# Mutations in a minibinder against a streptococcal histidine triad protein

The target was the pneumococcal-type histidine triad protein of Streptococcus.

Target sequence: MAEIDQEEGISAEQIVVNITEDGYVTSHGDHYHFYNGKVPFDALISQELIWTDATYQLDKADIVNEVEDGYIIKRQDAYYLYLREGSQKVRIRQ

Starting binder: QPEEIYIDIRPRKRGDKVEYIIKIYIEKNGRRRKREKRVLAKNKSDLEFIIKIAKRVIRRFRRQQ

Here is the predicted structure of the unmutated complex.
Amino acid sequence: MAEIDQEEGISAEQIVVNITEDGYVTSHGDHYHFYNGKVPFDALISQELIWTDATYQLDKADIVNEVEDGYIIKRQDAYYLYLREGSQKVRIRQ
Amino acid sequence: QPEEIYIDIRPRKRGDKVEYIIKIYIEKNGRRRKREKRVLAKNKSDLEFIIKIAKRVIRRFRRQQ
């Protein structure tokens, strides 16, 4: 029996699906991981976390940390990805 | 000193409920600890469950200073 067949689920991408004050949650195949700390710069991030309110102007005070496609921001006790102007969305996932 | 906390939650359907297999890994001052728990629950969202567990783990760990 090939090792690869038994490990196909392990090769699934880890995608950040939720961000909290204490850390972030990733979806990984059929299970979830929590990591304490900030979202890594090169993390894959769910498009569901993208900030969509066009009337909001980015405030430096709201920025938690930078990631490849923009900034993690905190607004009203919730966390979002604020896309950088011109982002190519290279690490965004469905 | 800063701690690293990592939690793995695997949902497994058991009839009308979900069994969550929870593995908790804590590293502080070069020392590593692992705990494993199983919880049978009827949560509507696996994501909401892991968020709740993470808050509880962090709160309990910090109380044991």

All structures and effects described here came from comparing computed models, and none was measured.

## Pro11→Ala, Ile51→Thr and Ala54→Gly

Against the starting design, Pro11→Ala, Ile51→Thr and Ala54→Gly were predicted to leave a much poorer binder. On the binder's first strand, Ala11 lost the proline's contact with target His31. In its helix, Thr51 hydrogen-bonded to target Asn18 where isoleucine had packed, while Gly54 scarcely reached target Phe34. Reduced nonpolar contact and a more flexible helix may both have contributed.

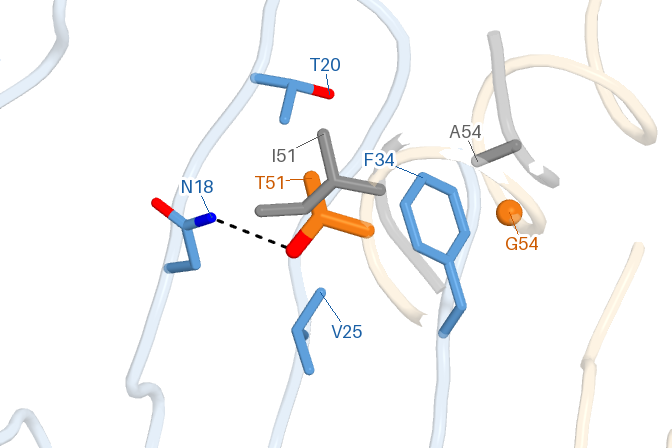
Ile51→Thr and Ala54→Gly, with old side chains gray, new ones orange, and target Asn18, Thr20, Val25 and Phe34 blue. Each close-up shows one of several predicted models, with close polar atoms joined by dashes; some don't hold up in repeat predictions, and the text doesn't count them.

## Ile5→His, Ile9→Tyr and Arg10→Tyr

Predicted binding with Ile5→His, Ile9→Tyr and Arg10→Tyr worsened sharply. Binder Ile5 and Ile9 had formed backbone hydrogen bonds with target Asn36 and Tyr32, pairing strand with strand, and Arg10 had rested against target His31. The candidate could not be placed reliably, perhaps because the new side chains disturbed that pairing.

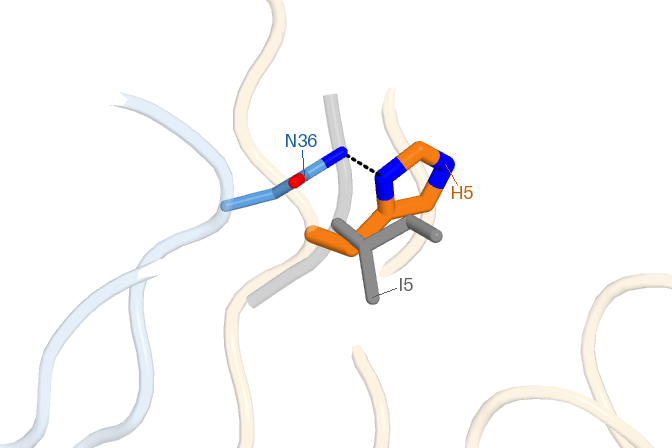
Ile5→His beside target Asn36.

## Asp46→Asn, Leu47→Val and Ala54→Trp

The computed outcome of Asp46→Asn, Leu47→Val and Ala54→Trp was a large loss of target engagement. The original helix residues had touched target Tyr32, the Val17/Asn18/Val25 patch and Phe34, respectively. No dependable complex emerged; tryptophan may have been too large for the space alanine had occupied.

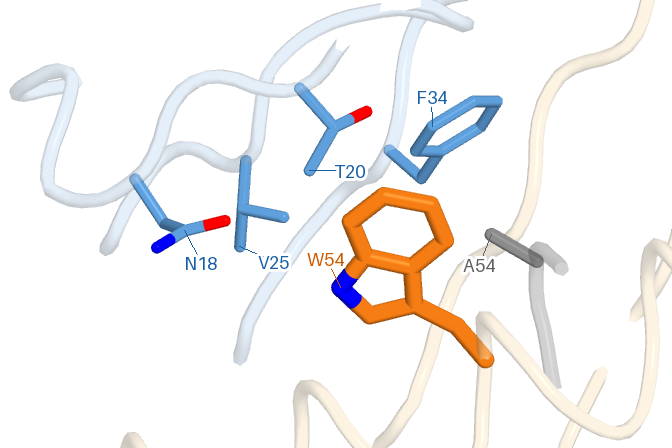
Ala54→Trp with target Asn18, Thr20, Val25 and Phe34.

## Glu4→Phe, Ile5→Thr, Tyr6→Asp and Leu47→Trp

In silico, Glu4→Phe, Ile5→Thr, Tyr6→Asp and Leu47→Trp were expected to lower affinity greatly. The binder lost the Tyr6 ring, which had lain against target His33 and Tyr35, and gained bulk where Leu47 had met target Val17. With the binding mode uncertain, no single mutation could be blamed.

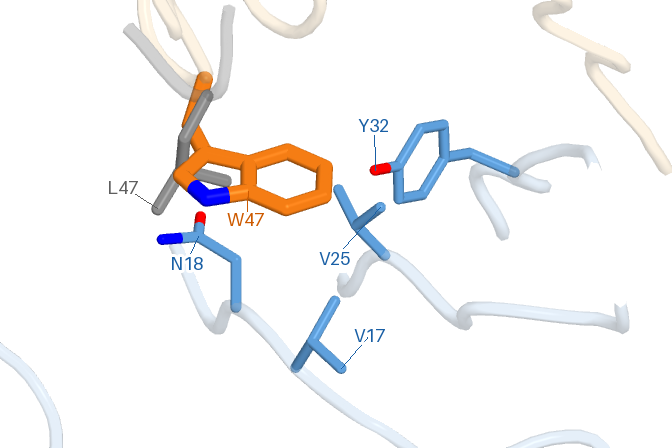
Leu47→Trp with target Val17, Asn18, Val25 and Tyr32.

## Ile5→Tyr, Asp8→Leu and Pro11→Trp

When introduced into this binder, Ile5→Tyr, Asp8→Leu and Pro11→Trp severely impaired modelled binding. All lay on the pairing strand, where Asp8 had hydrogen-bonded to target His33. A leucine side chain cannot form that bond, which may partly explain why no convincing arrangement was found.

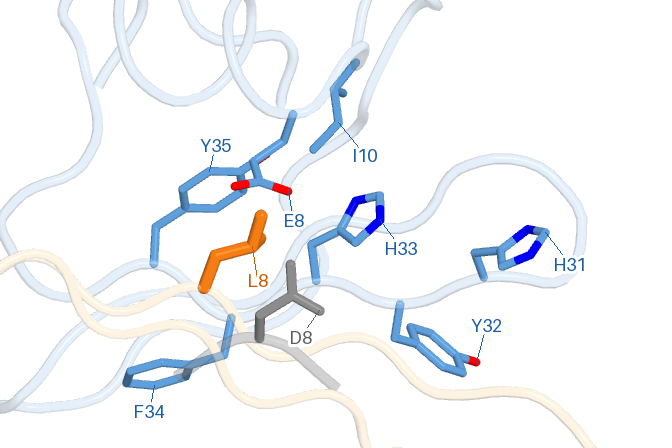
Asp8→Leu near the target segment from His31 to Tyr35.

## Tyr6→Phe, Leu47→Phe, Ile51→Phe and Ala54→Leu

Our calculations indicated that Tyr6→Phe, Leu47→Phe, Ile51→Phe and Ala54→Leu disfavored complex formation. Lacking the hydroxyl, binder Phe6 still touched target His33 but no longer hydrogen-bonded to it. Along the helix, Phe47 moved to target Tyr32, Phe51 took over the patch Leu47 had covered, and Leu54 met target Val25 instead of Phe34. The combined bulk seemed to have shifted the helix's seating.

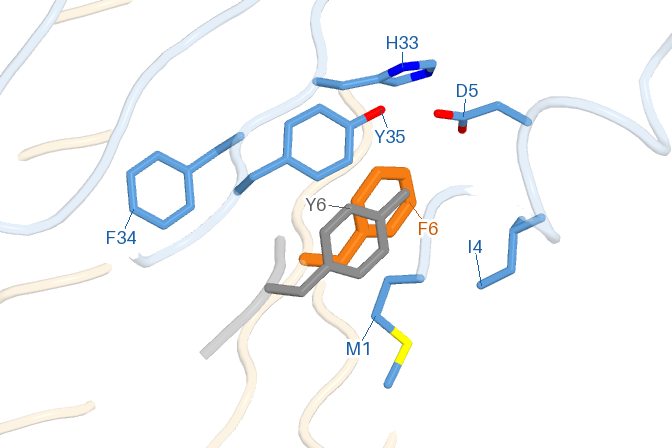
Tyr6→Phe with target Ile4, His33, Phe34 and Tyr35.

## Ile5→Tyr, Tyr6→His, Pro11→Ser and Leu47→Phe

Against the best design so far, still the original, Ile5→Tyr, Tyr6→His, Pro11→Ser and Leu47→Phe were predicted to give a far weaker binder. The replaced strand residues had contacted the target from His31 to Asn36, but the new model was too uncertain to show which contacts survived.

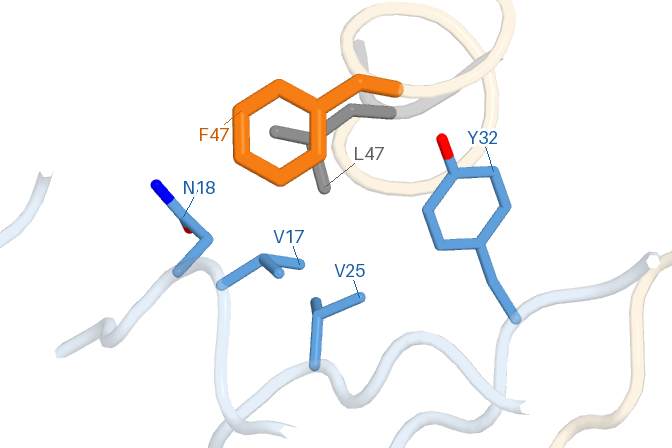
Leu47→Phe with target Val17, Asn18, Val25 and Tyr32.

## Ile7→Met, Pro11→His, Leu47→Val and Ala54→Phe

Modelled binding with Ile7→Met, Pro11→His, Leu47→Val and Ala54→Phe deteriorated greatly, leaving no trustworthy placement. Binder Ile7 and Ala54 had both leaned on target Phe34, from strand and helix respectively. A flexible methionine and a bulky ring may have fitted poorly around it.

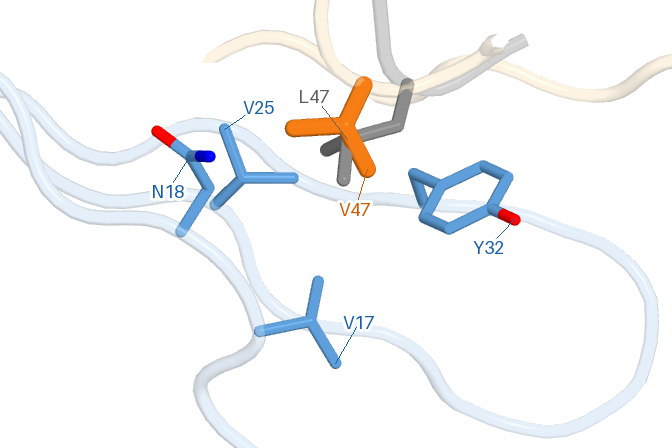
Leu47→Val with target Val17, Asn18, Val25 and Tyr32.

## Tyr6→Ser, Pro11→Lys and Ile50→Phe

For engagement of the target, the predicted result of Tyr6→Ser, Pro11→Lys and Ile50→Phe was a heavy loss. Ile50 of the binder's helix had nestled against target Val25, Tyr32, His33 and Phe34. A rigid ring might have crowded this site, although the new geometry remained unresolved.

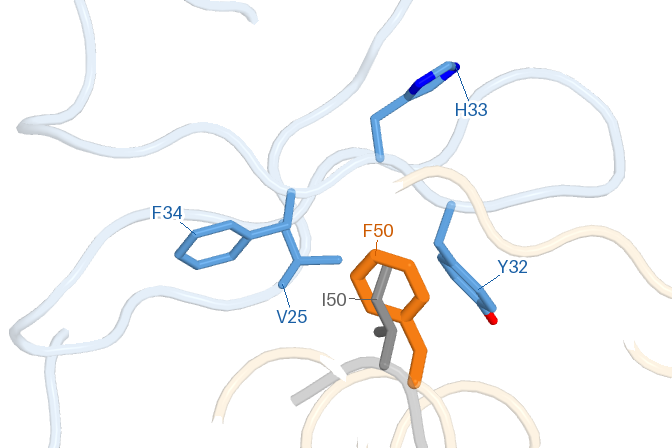
Ile50→Phe with target Val25, Tyr32, His33 and Phe34.

## Glu3→Leu, Ile7→Gln and Ile50→Thr

Glu3→Leu, Ile7→Gln and Ile50→Thr were expected to reduce affinity steeply, and no credible complex was obtained. Binder Glu3 had made a backbone hydrogen bond to target Asn36, and both isoleucines had covered target Phe34. Polar replacements presumably suited that aromatic surface less well.

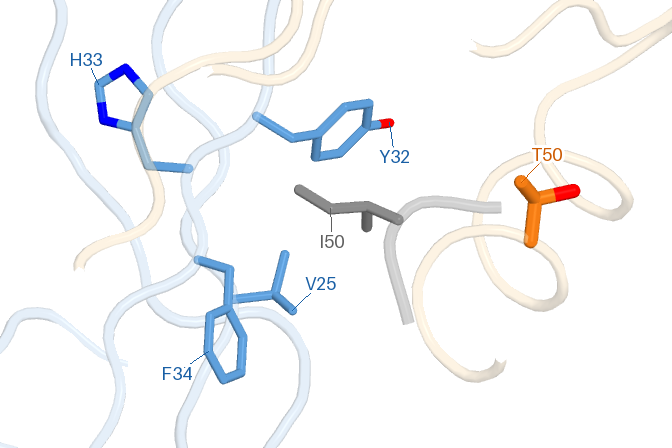
Ile50→Thr, overlaid on the earlier design's pose, with target Val25, Tyr32, His33 and Phe34.

## Glu4→Leu, Ala54→Val and Ile58→Val

Introducing Glu4→Leu, Ala54→Val and Ile58→Val improved predicted binding. Binder Leu4, like the glutamate, only grazed target Asn36. Both valines retained contact with target Phe34, and Val58 also with target Asp22. Elsewhere, binder Ile5 reached target Phe34 and Pro11 reached target Tyr32, although some other contacts lapsed. Redistributed bulk may have improved the fit around Phe34. These mutations were carried forward.

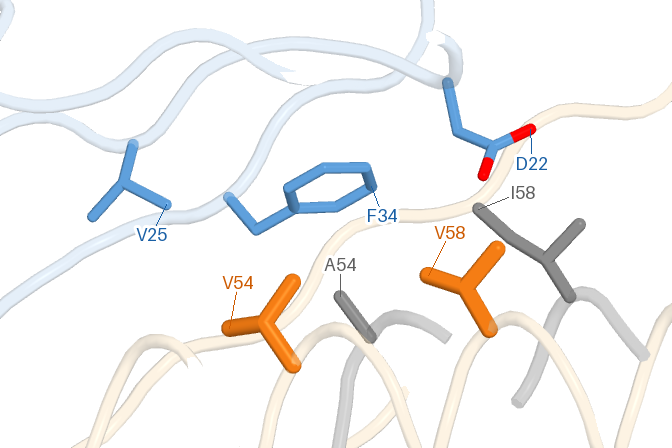
Ile58→Val and Ala54→Val with target Asp22, Val25 and Phe34.

## Ile5→Leu, Arg10→Gln, Val54→Ile and Arg62→Lys

The calculations indicated that Ile5→Leu, Arg10→Gln, Val54→Ile and Arg62→Lys favored complex formation. Binder Gln10 stayed against target His31 and added a hydrogen bond to target Asp30. Ile54 spanned target Val25 as well as Phe34, and Lys62 preserved the salt bridge to target Asp22. Leu5 largely withdrew from target Phe34 and Asn36, but Leu4 took up both. The gains apparently outweighed binder Tyr6 parting from target His33, and this candidate became the best design so far.

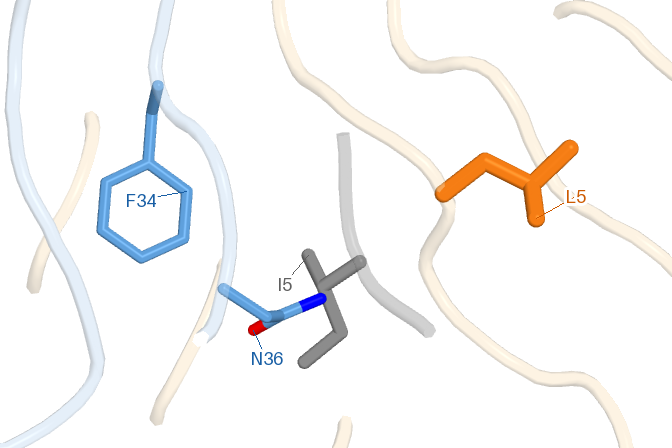
Ile5→Leu with target Phe34 and Asn36.

## Leu5→His, Asp8→Val, Ile9→Thr and Ile50→Met

Relative to that design, Leu5→His, Asp8→Val, Ile9→Thr and Ile50→Met were predicted to yield a much poorer binder, with no well-defined position on the target. Binder Asp8 had hydrogen-bonded to target His31 and His33, while Ile9 and Ile50 had engaged target Tyr32. Losing the carboxylate was one plausible cause.

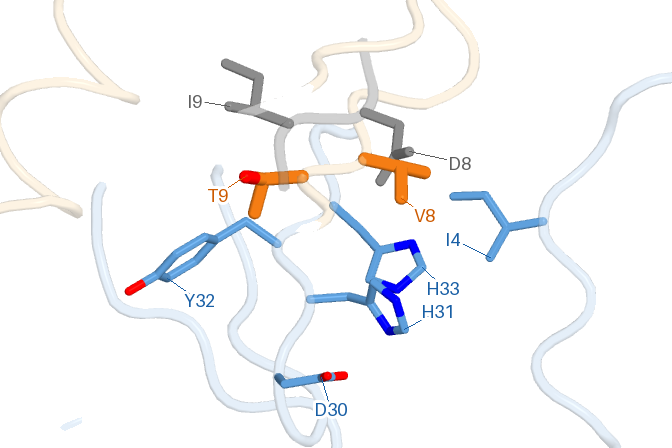
Asp8→Val and Ile9→Thr with target Asp30, His31, Tyr32 and His33.

## Ile9→Trp, Ile50→Phe and Ile54→Phe

Computed binding with Ile9→Trp, Ile50→Phe and Ile54→Phe fell steeply. Binder Ile9 and Ile50 had met target Tyr32, and Ile54 had covered target Val25 and Phe34. The aromatic replacements may have overfilled this region, though no reliable structure was available to confirm it.

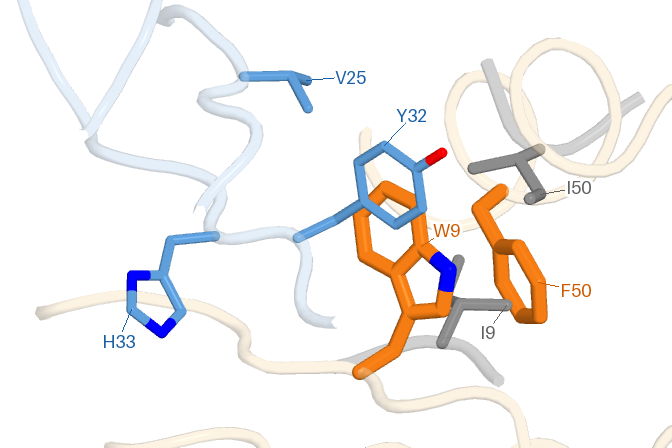
Ile9→Trp and Ile50→Phe with target Val25, Tyr32 and His33.

## Gln10→Arg, Lys37→Tyr, Ile54→Val and Val57→Ile

The modelled outcome of Gln10→Arg, Lys37→Tyr, Ile54→Val and Val57→Ile was a loss of engagement. Binder Arg10 gave up the hydrogen bond to target Asp30, and Val54 no longer reached target Val25. Binder positions 37 and 57 made no persistent target contact before or after, so the reversions at 10 and 54 seemed the likelier cause.

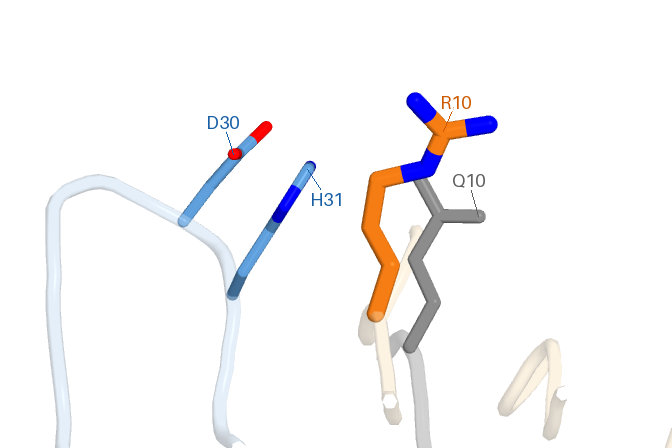
Gln10→Arg with target Asp30 and His31.

## Asp8→Trp, Ile51→Leu, Val58→Tyr and Lys62→Tyr

In silico, Asp8→Trp, Ile51→Leu, Val58→Tyr and Lys62→Tyr greatly lowered the expected affinity. Binder Trp8 held target His31 but lost His33, and Tyr62 forfeited the salt bridge to target Asp22. Leu51 remained against target Asn18. A new hydrogen bond from binder Tyr58 to that aspartate apparently failed to compensate.

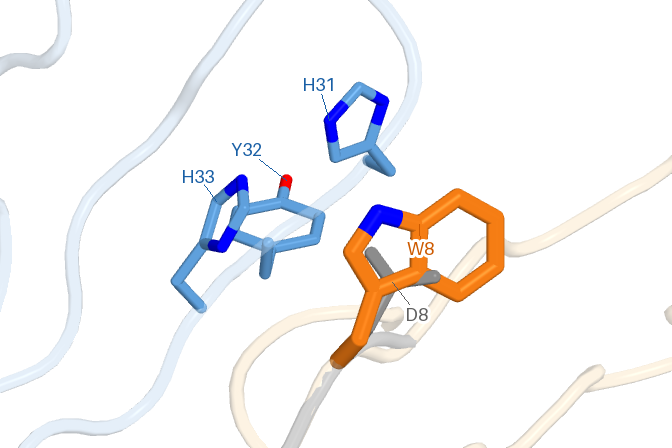
Asp8→Trp with target His31, Tyr32 and His33.

## Tyr6→Asn, Leu47→Phe and Lys62→Arg

When introduced into the best design so far, Tyr6→Asn, Leu47→Phe and Lys62→Arg had essentially no effect on predicted binding. Binder Asn6 merely brushed target Tyr35, where tyrosine had packed, and Phe47 kept leucine's contacts with target Val17 and Tyr32. Arg62 maintained the salt bridge and added a hydrogen bond to target Asn36. Gains and losses may have cancelled, and the mutations were not retained.

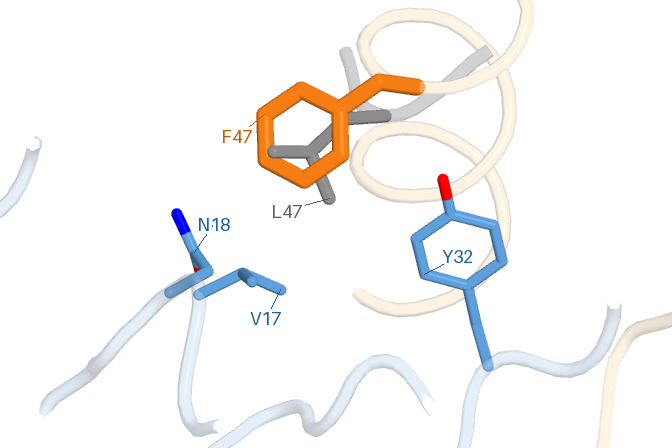
Leu47→Phe with target Val17, Asn18 and Tyr32.

## The resulting design and the target's preferences

The best design overall carried Glu4→Leu, Ile5→Leu, Arg10→Gln, Ala54→Ile, Ile58→Val and Arg62→Lys. It was predicted to bind far better than the original, through a confidently modelled interface.

Final binder: QPELLYIDIQPRKRGDKVEYIIKIYIEKNGRRRKREKRVLAKNKSDLEFIIKIIKRVVRRFKRQQ

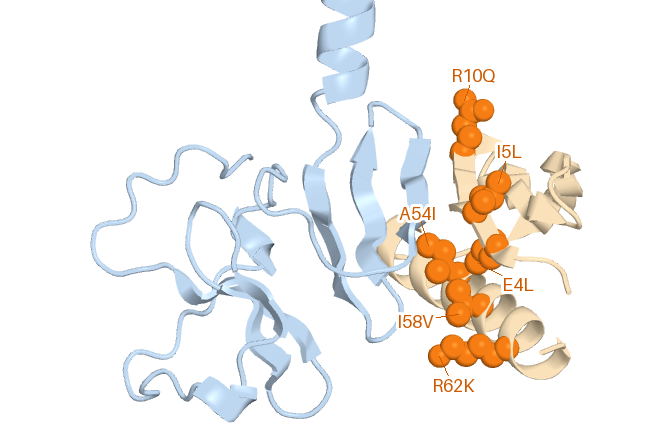
The final complex, with the target pale blue, the binder pale orange and side chains differing from the start as orange spheres.

Because mutations always came in groups, preferences at single positions remained inferences. The predictions favored a binder strand whose Ile7 and Ile9 paired backbones with target Phe34 and Tyr32, flanked by nonpolar Leu4 and Pro11. They also favored hydrogen-bonding side chains along it: Asp8 for target His31 and His33, and Gln10 for target Asp30.

On the binder's helix, they favored medium-sized aliphatic residues, with Ile50 on target Tyr32, Ile51 on target Asn18, and Ile54 and Val58 around target Phe34, together with a positive charge at position 62 opposite target Asp22. Binder positions 6 and 47 tolerated change in one combination. The predictions argued against glycine or aromatic rings at binder position 54, rings or threonine at 9 and 50, and removal of the charge at 8 or 62.